Client: One isoleucine on a helix of my target, chorismate mutase from Clostridiaceae, meets two different loops of my nanobody. What surrounds it?

The target sequence is: MYSIRGAITVERDTKEEVFTATTELFEKIVEENNLNIKDVFTIIFTATKDIKSAYPAEALRNIGLKHISYMCMQEMDVENSLNKCIRILVLVNGDKRQSEVKNVYLREAINLRPELNEGI

The starting nanobody is: QVQLVESGGGLVQAGGSLRLSCAASGSISIILEMGWYRQAPGKERELVAAINVVGRTNYADSVKGRFTISRDNAKNTVYLQMNSLKPEDTAVYYCNFKLWVVRDNRVGRASYWGKGTPVTVSS

Computed backbone of the complex, before any changes:
């Protein structure tokens, strides 16, 4: 069992932007980690307090991912933290080691984990 | 499945106007973009106009100021108002919807195309 982290931002707090951003982030996580979606059993989202238009989990249910247990939570209101940010934690059944996991940070969220983007 | 049905094409004199519409039916997930493409005989299909999820539009240079794309989200319908038509606008016009899909246990993007509606602009 292993977990994958990620984050993405929206420009505006709208249902359409929340859903598109969430789906884009999850698509990239699936692609980068070669996931079989049937092995995903839980997804935890956080959203910053300035996101009120929709639950990110609803996006994944709307594209047909209904076997997954979802939880959406408000992100901690830490001073100088990134605004309009959706974070994701994906829990997966499988034999991949945590050191082999590829975490995904998109759009303005790339700034949350500079060391993750400093490859060679 | 998603089906796209275009309407509003036909024969028109140069300087005239047409309004195309395209309605999507079936299992509509999350729409990323809607648009209109055209293909004249012997040419490649080209973008005419697109409108994204937030209402931003993109037009081919050849149609700017003459054509207007719009949408009705409640009806899953996209429109193209074509004014000041020229013989060079003669083509088959295709609507295109880009959606998020799940297939083969992966999340992907899919384009769905209409069958096309012919537009002929006579001199």
């Amino acid at each position: 069992m292993y977990s994958i982290r990620g984050a993405i931002t929206v420009e505006r707090d709208t249902k359409e932007e929340v859903f598109t951003a969430t789906t884009e982030l999850f698509e990239k996580i699936v692609e980068e980690n070669n996931l079989n979606i049937k092995d995903v059993f839980t997804i935890i989202f956080t959203a910053t307090k300035d996101i009120k238009s929709a639950y990110p989990a609803e996006a994944l249910r709307n594209i047909g991912l209904k076997h997954i247990s979802y939880m959406c939570m408000q992100e901690m209101d830490v001073e100088n933290s990134l605004n309009k940010c959706i974070r994701i934690l994906v829990l997966v059944n499988g034999d991949k080691r945590q050191s082999e996991v590829k975490n995904v940070y998109l759009r303005e969220a790339i700034n949350l984990r500079p060391e993750l983007n400093e490859g060679i | 499945q998603v089906q796209l049905v275009e309407s509003g094409g036909g024969l028109v004199q140069a300087g005239g106007s047409l309004r195309l519409s395209c309605a999507a039916s079936g299992s509509i997930s999350i729409i990323l973009e809607m648009g209109w493409y055209r293909q004249a005989p012997g040419k490649e299909r080209e973008l005419v106009a697109a409108i994204n999820v937030v209402g931003r539009t993109n037009y081919a240079d050849s149609v700017k100021g003459r054509f207007t794309i719009s949408r009705d989200n409640a009806k899953n319908t996209v429109y193209l108002q074509m004014n000041s038509l020229k013989p060079e606008d003669t083509a088959v016009y295709y609507c295109n919807f880009k959606l998020w899909v799940v297939r083969d246990n992966r999340v992907g993007r899919a384009s769905y195309w209409g069958k096309g509606t012919p537009v002929t602009v006579s001199s």

Consultant: That is target I63, numbering sequentially along each chain and not by an antibody scheme. It belongs to a hydrophobic patch with F19, F26, A59 and L65, flanked by glutamates. The binder reaches the patch with S29 and I30 of CDR1 and V102 and V107 of CDR3, while CDR2 lies against target E16 and E17. Every structure and binding outcome here is computed, not measured.

Client: Would V102F in the binder count as an affinity-maturing swap?

Consultant: No, predicted affinity stays flat. Valine already rests on target I63 and L65. Phenylalanine also reaches target I37, but the extra hydrophobic contact brings no evident benefit. The starting design remains the current lead.

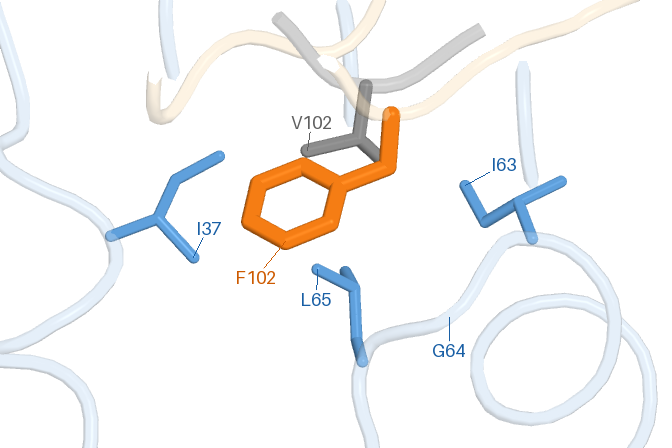
V102F is shown with the old side chain in gray, the new one in orange, and target I37, I63 and L65 in blue. In every panel, a dashed line is a polar contact in that particular model; only those that persist from model to model count as bonds in the text.

Client: With W100F, is binding tightened or loosened?

Consultant: Greatly tightened, by the look of the prediction. Both rings lie against target T23, E24 and E27. Elsewhere, binder I30 gains contact with target T20, and the binder's V54 backbone hydrogen-bonds to target R12. The smaller CDR3 ring may let the other loops settle closer. This design becomes the current lead.

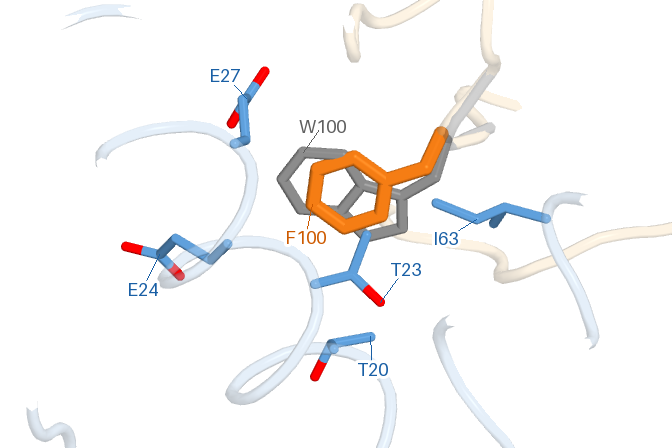
W100F is shown with target T20, T23, E24, E27 and I63.

Client: Would you expect V54S to destabilise the complex?

Consultant: No, it is predicted to be stabilised, and the swap is kept. The contacts don't explain why: this CDR2 serine only grazes target E17, and the backbone bond to target R12 is absent from this model. A small polar residue may simply suit these charged surroundings better.

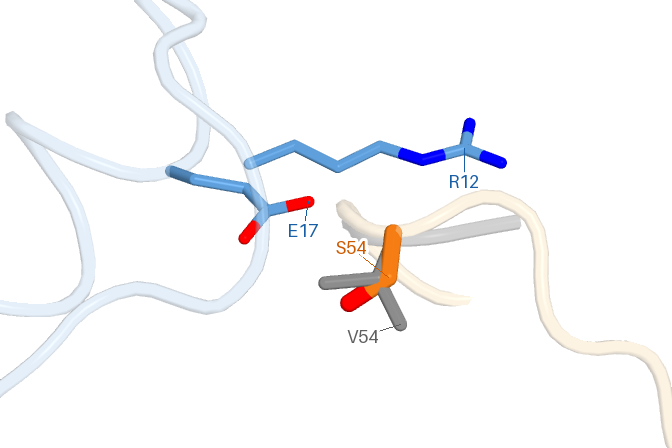
V54S is shown beside target R12 and E17.

Client: Would V102I together with V107N mature affinity?

Consultant: No, predicted affinity erodes sharply. In the current lead, V102 contacts target I63 and L65, and V107 contacts target F26 and E27. The variant cannot be placed reliably, so its contacts are unknown. A polar amide beside F26 could be costly, but this design doesn't separate the swaps.

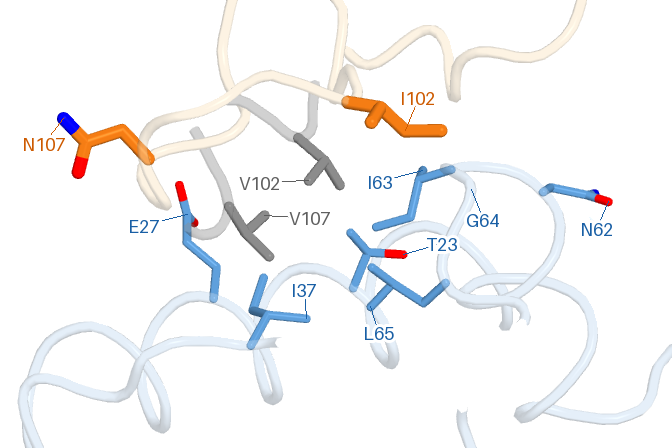
V102I and V107N are laid onto the earlier design's pose, near target E27, I37, I63 and L65.

Client: Do S29A and R106K together tighten or loosen binding?

Consultant: Seemingly neither, in the model. Alanine rests on target I63, where serine only brushes N62 and I63. In CDR3, lysine reproduces arginine's contact with target V30 and its hydrogen bonds to target N34 and the L35 backbone, so either long, positive side chain seems to serve. Neither swap is kept.

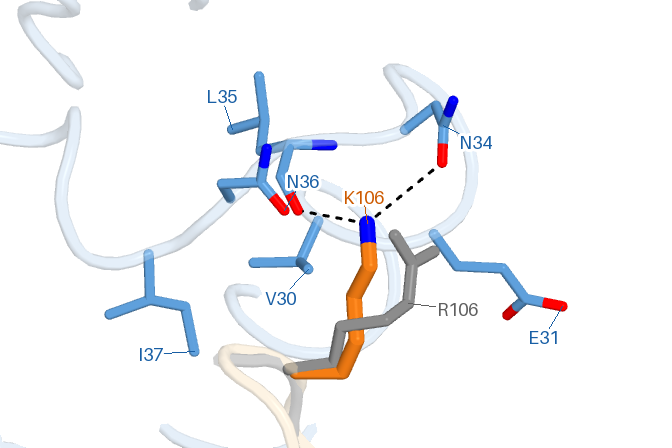
R106K is shown with target V30, N34 and L35.

Client: Would N105W destabilise the complex?

Consultant: No, computed stability stays about the same. Asparagine touches target N36, and tryptophan extends over I37, K38 and H67 too. Both make a backbone-to-backbone hydrogen bond with target I37, which may matter more than this CDR3 side chain. The current lead stands.

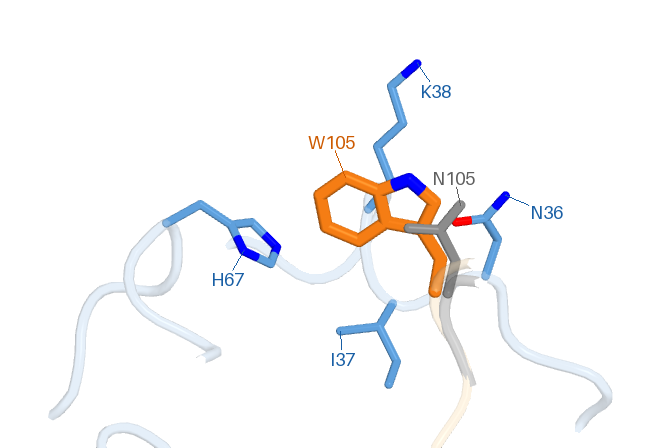
N105W is shown with target N36, I37, K38 and H67.

Client: Is V107Q an affinity-maturing change?

Consultant: No, it severely erodes predicted affinity. Valine sits against target F26 and E27, whereas glutamine leaves no trustworthy binding pose. This swap comes alone, so position 107 is itself sensitive. A longer, polar side chain probably fits poorly and sheds water without finding good hydrogen-bond partners.

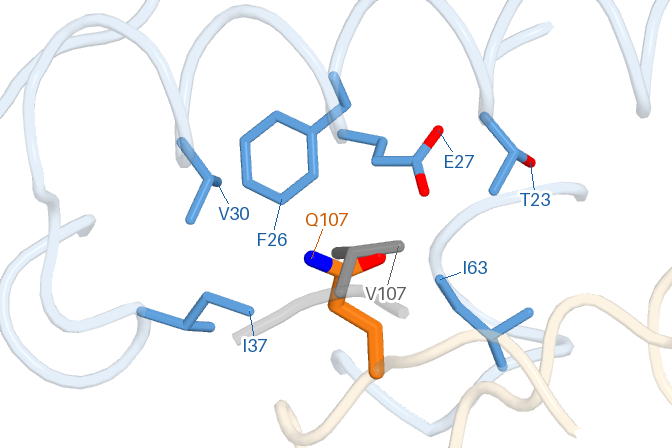
V107Q is laid onto the earlier design's pose, among target F26, E27, V30 and I63.

Client: With R56K, is binding tighter or looser?

Consultant: Apparently neither, as modelled. Both versions of this CDR2 residue form a salt bridge with target E11, suggesting that the positive charge counts for more than the group carrying it. Arginine stays.

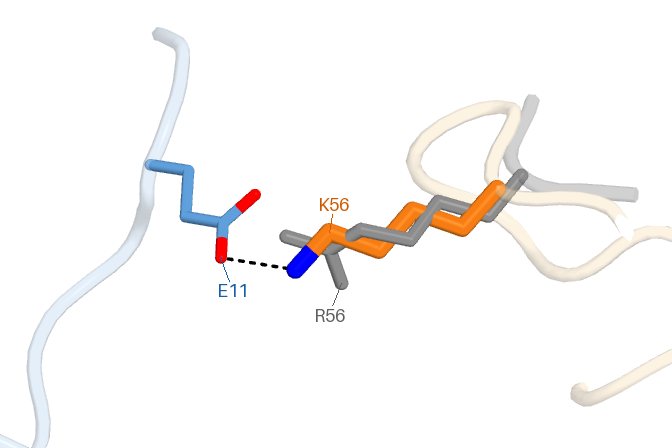
R56K is shown beside target E11.

Client: Would you expect I30V with V53S to destabilise the complex?

Consultant: No, the prediction is a more stable complex. Binder V30 keeps isoleucine's contacts with target F19, T20, A59 and I63. In CDR2, S53 still lies against target E16 and T20, and adds a hydrogen bond to T20. Binder S29 also settles onto target I63. The new bond plausibly helps, though neither swap is tested alone. Both enter the current lead.

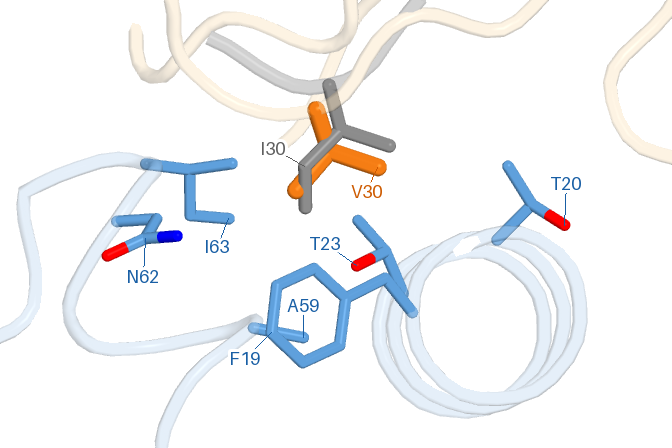
I30V is shown with target F19, T20, A59 and I63.

Client: Would F100R be considered affinity-maturing?

Consultant: No, it erodes predicted affinity. Phenylalanine covers target T23, E24 and E27. Arginine hydrogen-bonds to T23, forms a salt bridge with E27 and touches I63, but other contacts go: binder V30 leaves target A59, V107 leaves target I63, and N105 loses its backbone bond to target I37. The new polar links seem to cost the fit elsewhere.

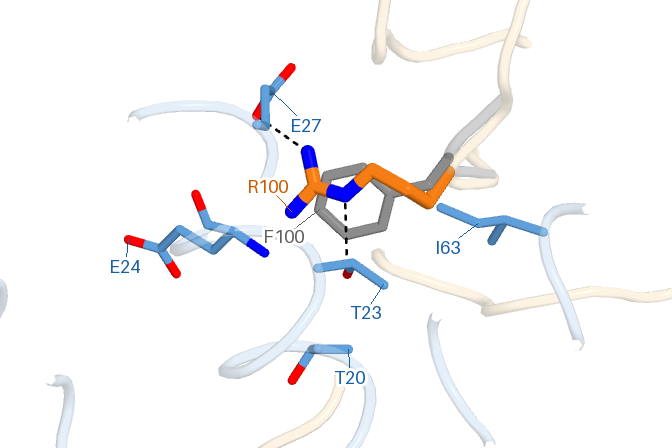
F100R is shown with target T23, E24, E27 and I63.

Client: With V30Y and V107T in the binder, is binding tightened or loosened?

Consultant: Much loosened, according to the prediction. Binder V30 normally nestles among target F19, T20, A59 and I63, and V107 against F26, E27 and I63. The variant has no dependable pose. Tyrosine may be too bulky, and threonine puts a hydroxyl in place of one of valine's methyls. Either or both could be responsible.

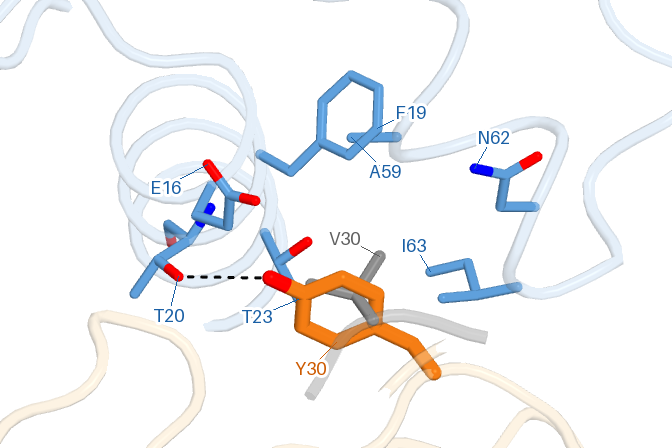
Binder V30Y is shown with target F19, T20, A59 and I63.

Client: Is V102M likely to destabilise the complex?

Consultant: No, modelled stability is essentially unchanged. Methionine keeps target L65 and trades I63 for I37 and G64. As with phenylalanine, this position appears to have room for a larger hydrophobic group without rewarding it. Valine stays.

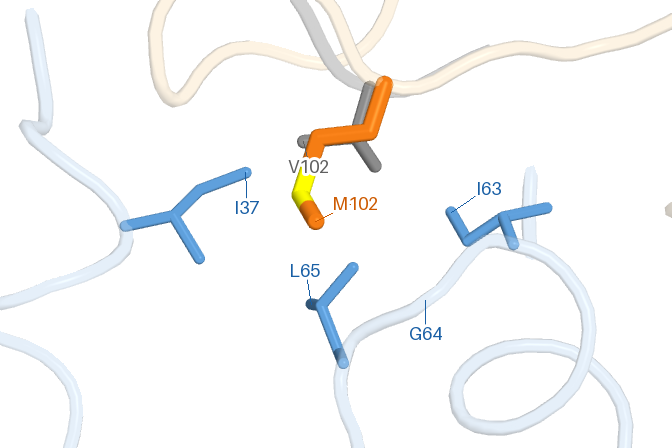
V102M is shown with target I37, I63, G64 and L65.

Client: Does N105G mature affinity?

Consultant: No, expected affinity stays flat. Glycine gives up the contact with target N36 but retains the backbone bond to target I37. With glycine and tryptophan both matching asparagine, the main chain probably does the work here. The current lead keeps N105.

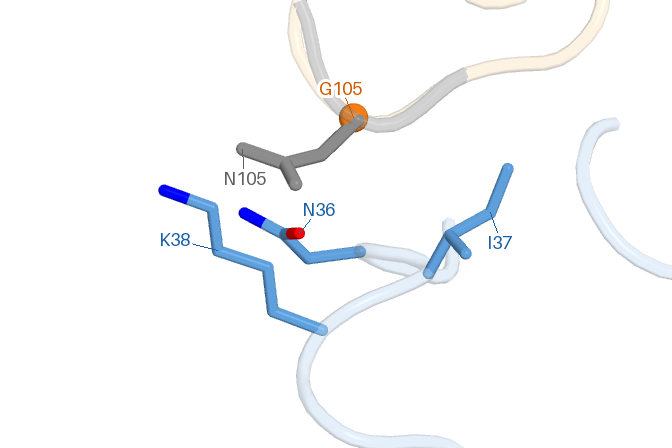
N105G is shown beside target N36, I37 and K38.

Client: Does R109K tighten or loosen binding?

Consultant: Neither, as far as the model shows. Lysine preserves this CDR3 position's salt bridge with target E27. Binder F100 loses its own contact with that glutamate, at no apparent cost. The swap isn't carried forward.

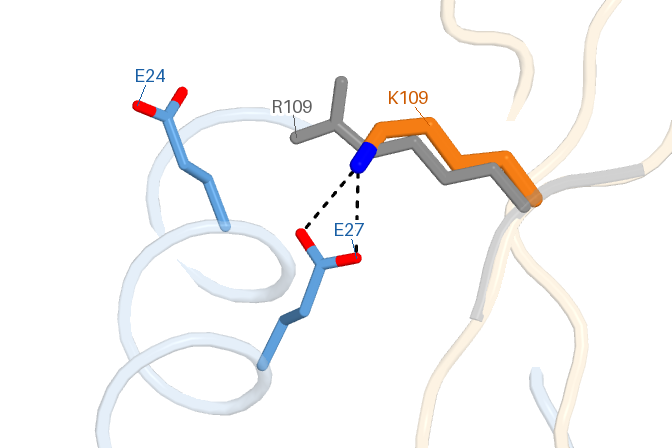
R109K is shown with target E24 and E27.

Client: Would S54V with R56S destabilise the complex?

Consultant: Yes, it is predicted to be destabilised. In these models, serine and valine at 54 both touch target E17 and bond through the backbone to target R12. However, S56 loses the salt bridge with target E11, and binder S53 slips off target E16. The lost charge may hurt, but S54V also undoes an earlier gain, so the blame can't be assigned to one swap.

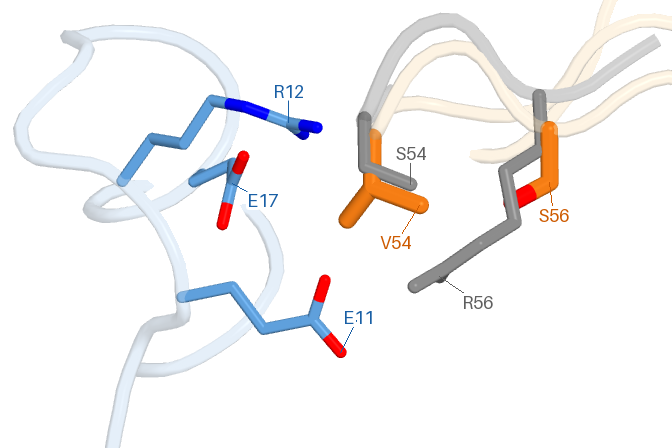
S54V and R56S are shown with target E11, R12 and E17.

Client: Would you call G108A affinity-maturing?

Consultant: No, computed affinity holds level. This CDR3 glycine only skims target E27, and alanine makes no lasting contact, so the added methyl seems to find nothing to rest on. Glycine stays.

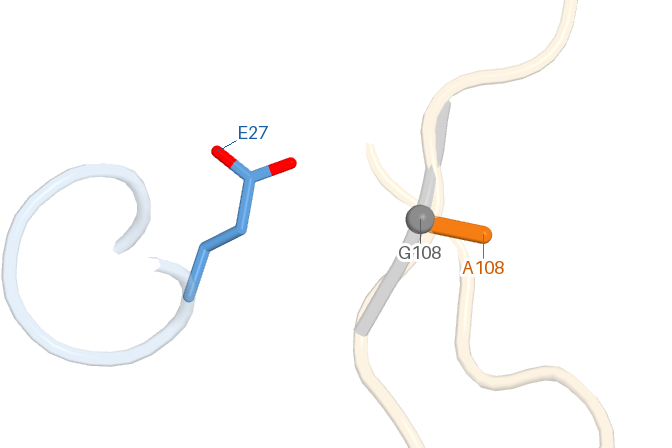
G108A is shown near target E27.

Client: With R56K and V107H, is binding tightened or loosened?

Consultant: Greatly loosened, in the prediction. The current lead pairs R56 with target E11 and seats V107 against target F26, E27 and I63, but the variant has no reliable pose. R56K alone is neutral in an earlier design, so suspicion falls on the bulky, polar histidine.

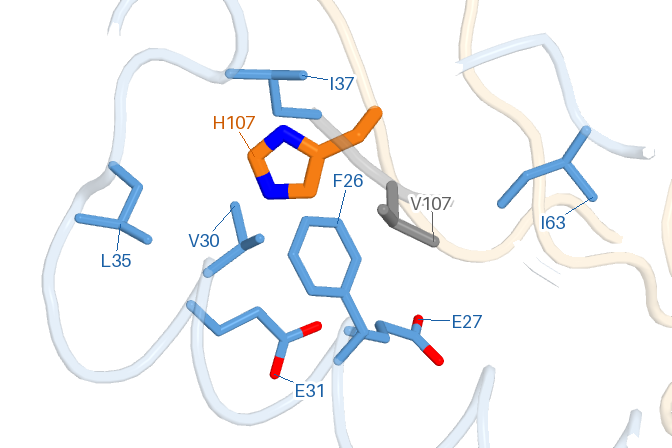
V107H is shown among target F26, E27, V30 and I63.

Client: Would you expect R109Y to destabilise the complex?

Consultant: Yes, it is predicted to be less stable than with the current lead. Tyrosine hardly reaches target E27 and cannot replace arginine's salt bridge. Binder F100 also loses target E27, and binder V30 loses target T20, although the binder's I31 backbone gains a hydrogen bond to T20. Since lysine is tolerated at 109, the missing positive charge is a likely cause. Arginine stays.

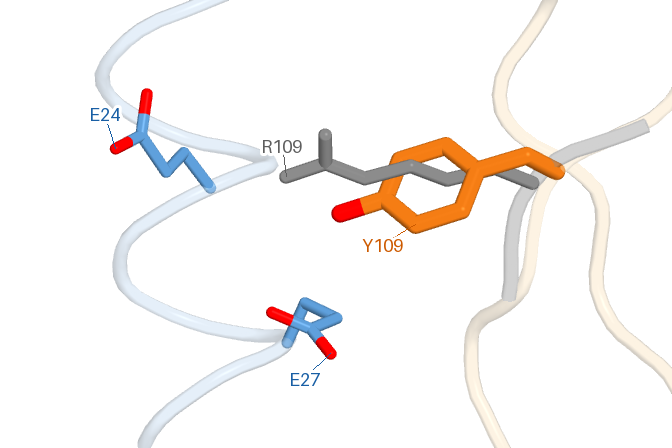
R109Y is shown with target E24 and E27.

Client: Which design ranks best overall?

Consultant: The one carrying I30V, V53S, V54S and W100F. It is predicted to bind far better than the start, with a confidently modelled interface.

Its sequence is: QVQLVESGGGLVQAGGSLRLSCAASGSISVILEMGWYRQAPGKERELVAAINSSGRTNYADSVKGRFTISRDNAKNTVYLQMNSLKPEDTAVYYCNFKLFVVRDNRVGRASYWGKGTPVTVSS

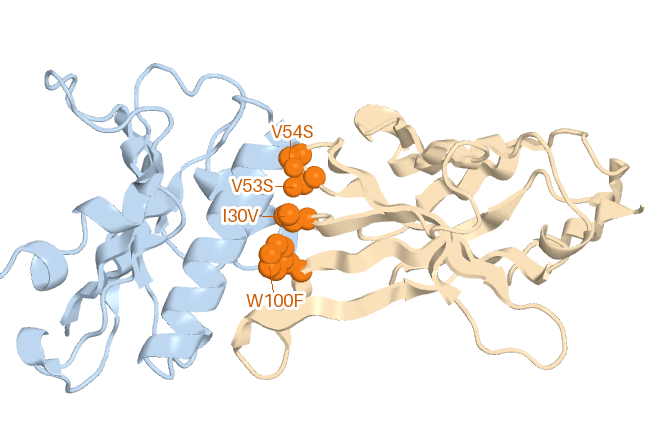
The whole complex is shown with the target in pale blue, the binder in pale orange, and the side chains from I30V, V53S, V54S and W100F as orange spheres.

Client: What does this target want from a binder?

Consultant: The predictions favor compact hydrophobic residues around target I63: valines at binder positions 30 and 107, and phenylalanine over tryptophan or arginine at 100. In CDR2 they favor serines at 53 and 54, facing target T20 and E17. They also favor keeping arginine or lysine at 56 and 109, opposite target E11 and E27, and at 106, beside target N34.

Binder position 102 accepts larger hydrophobic residues, and 105 tolerates very different sizes with its backbone bond intact, but extra contact at either earns nothing. Avoid removing the charge at 109 and, above all, placing a polar residue at 107, since every design with one is predicted to bind far worse.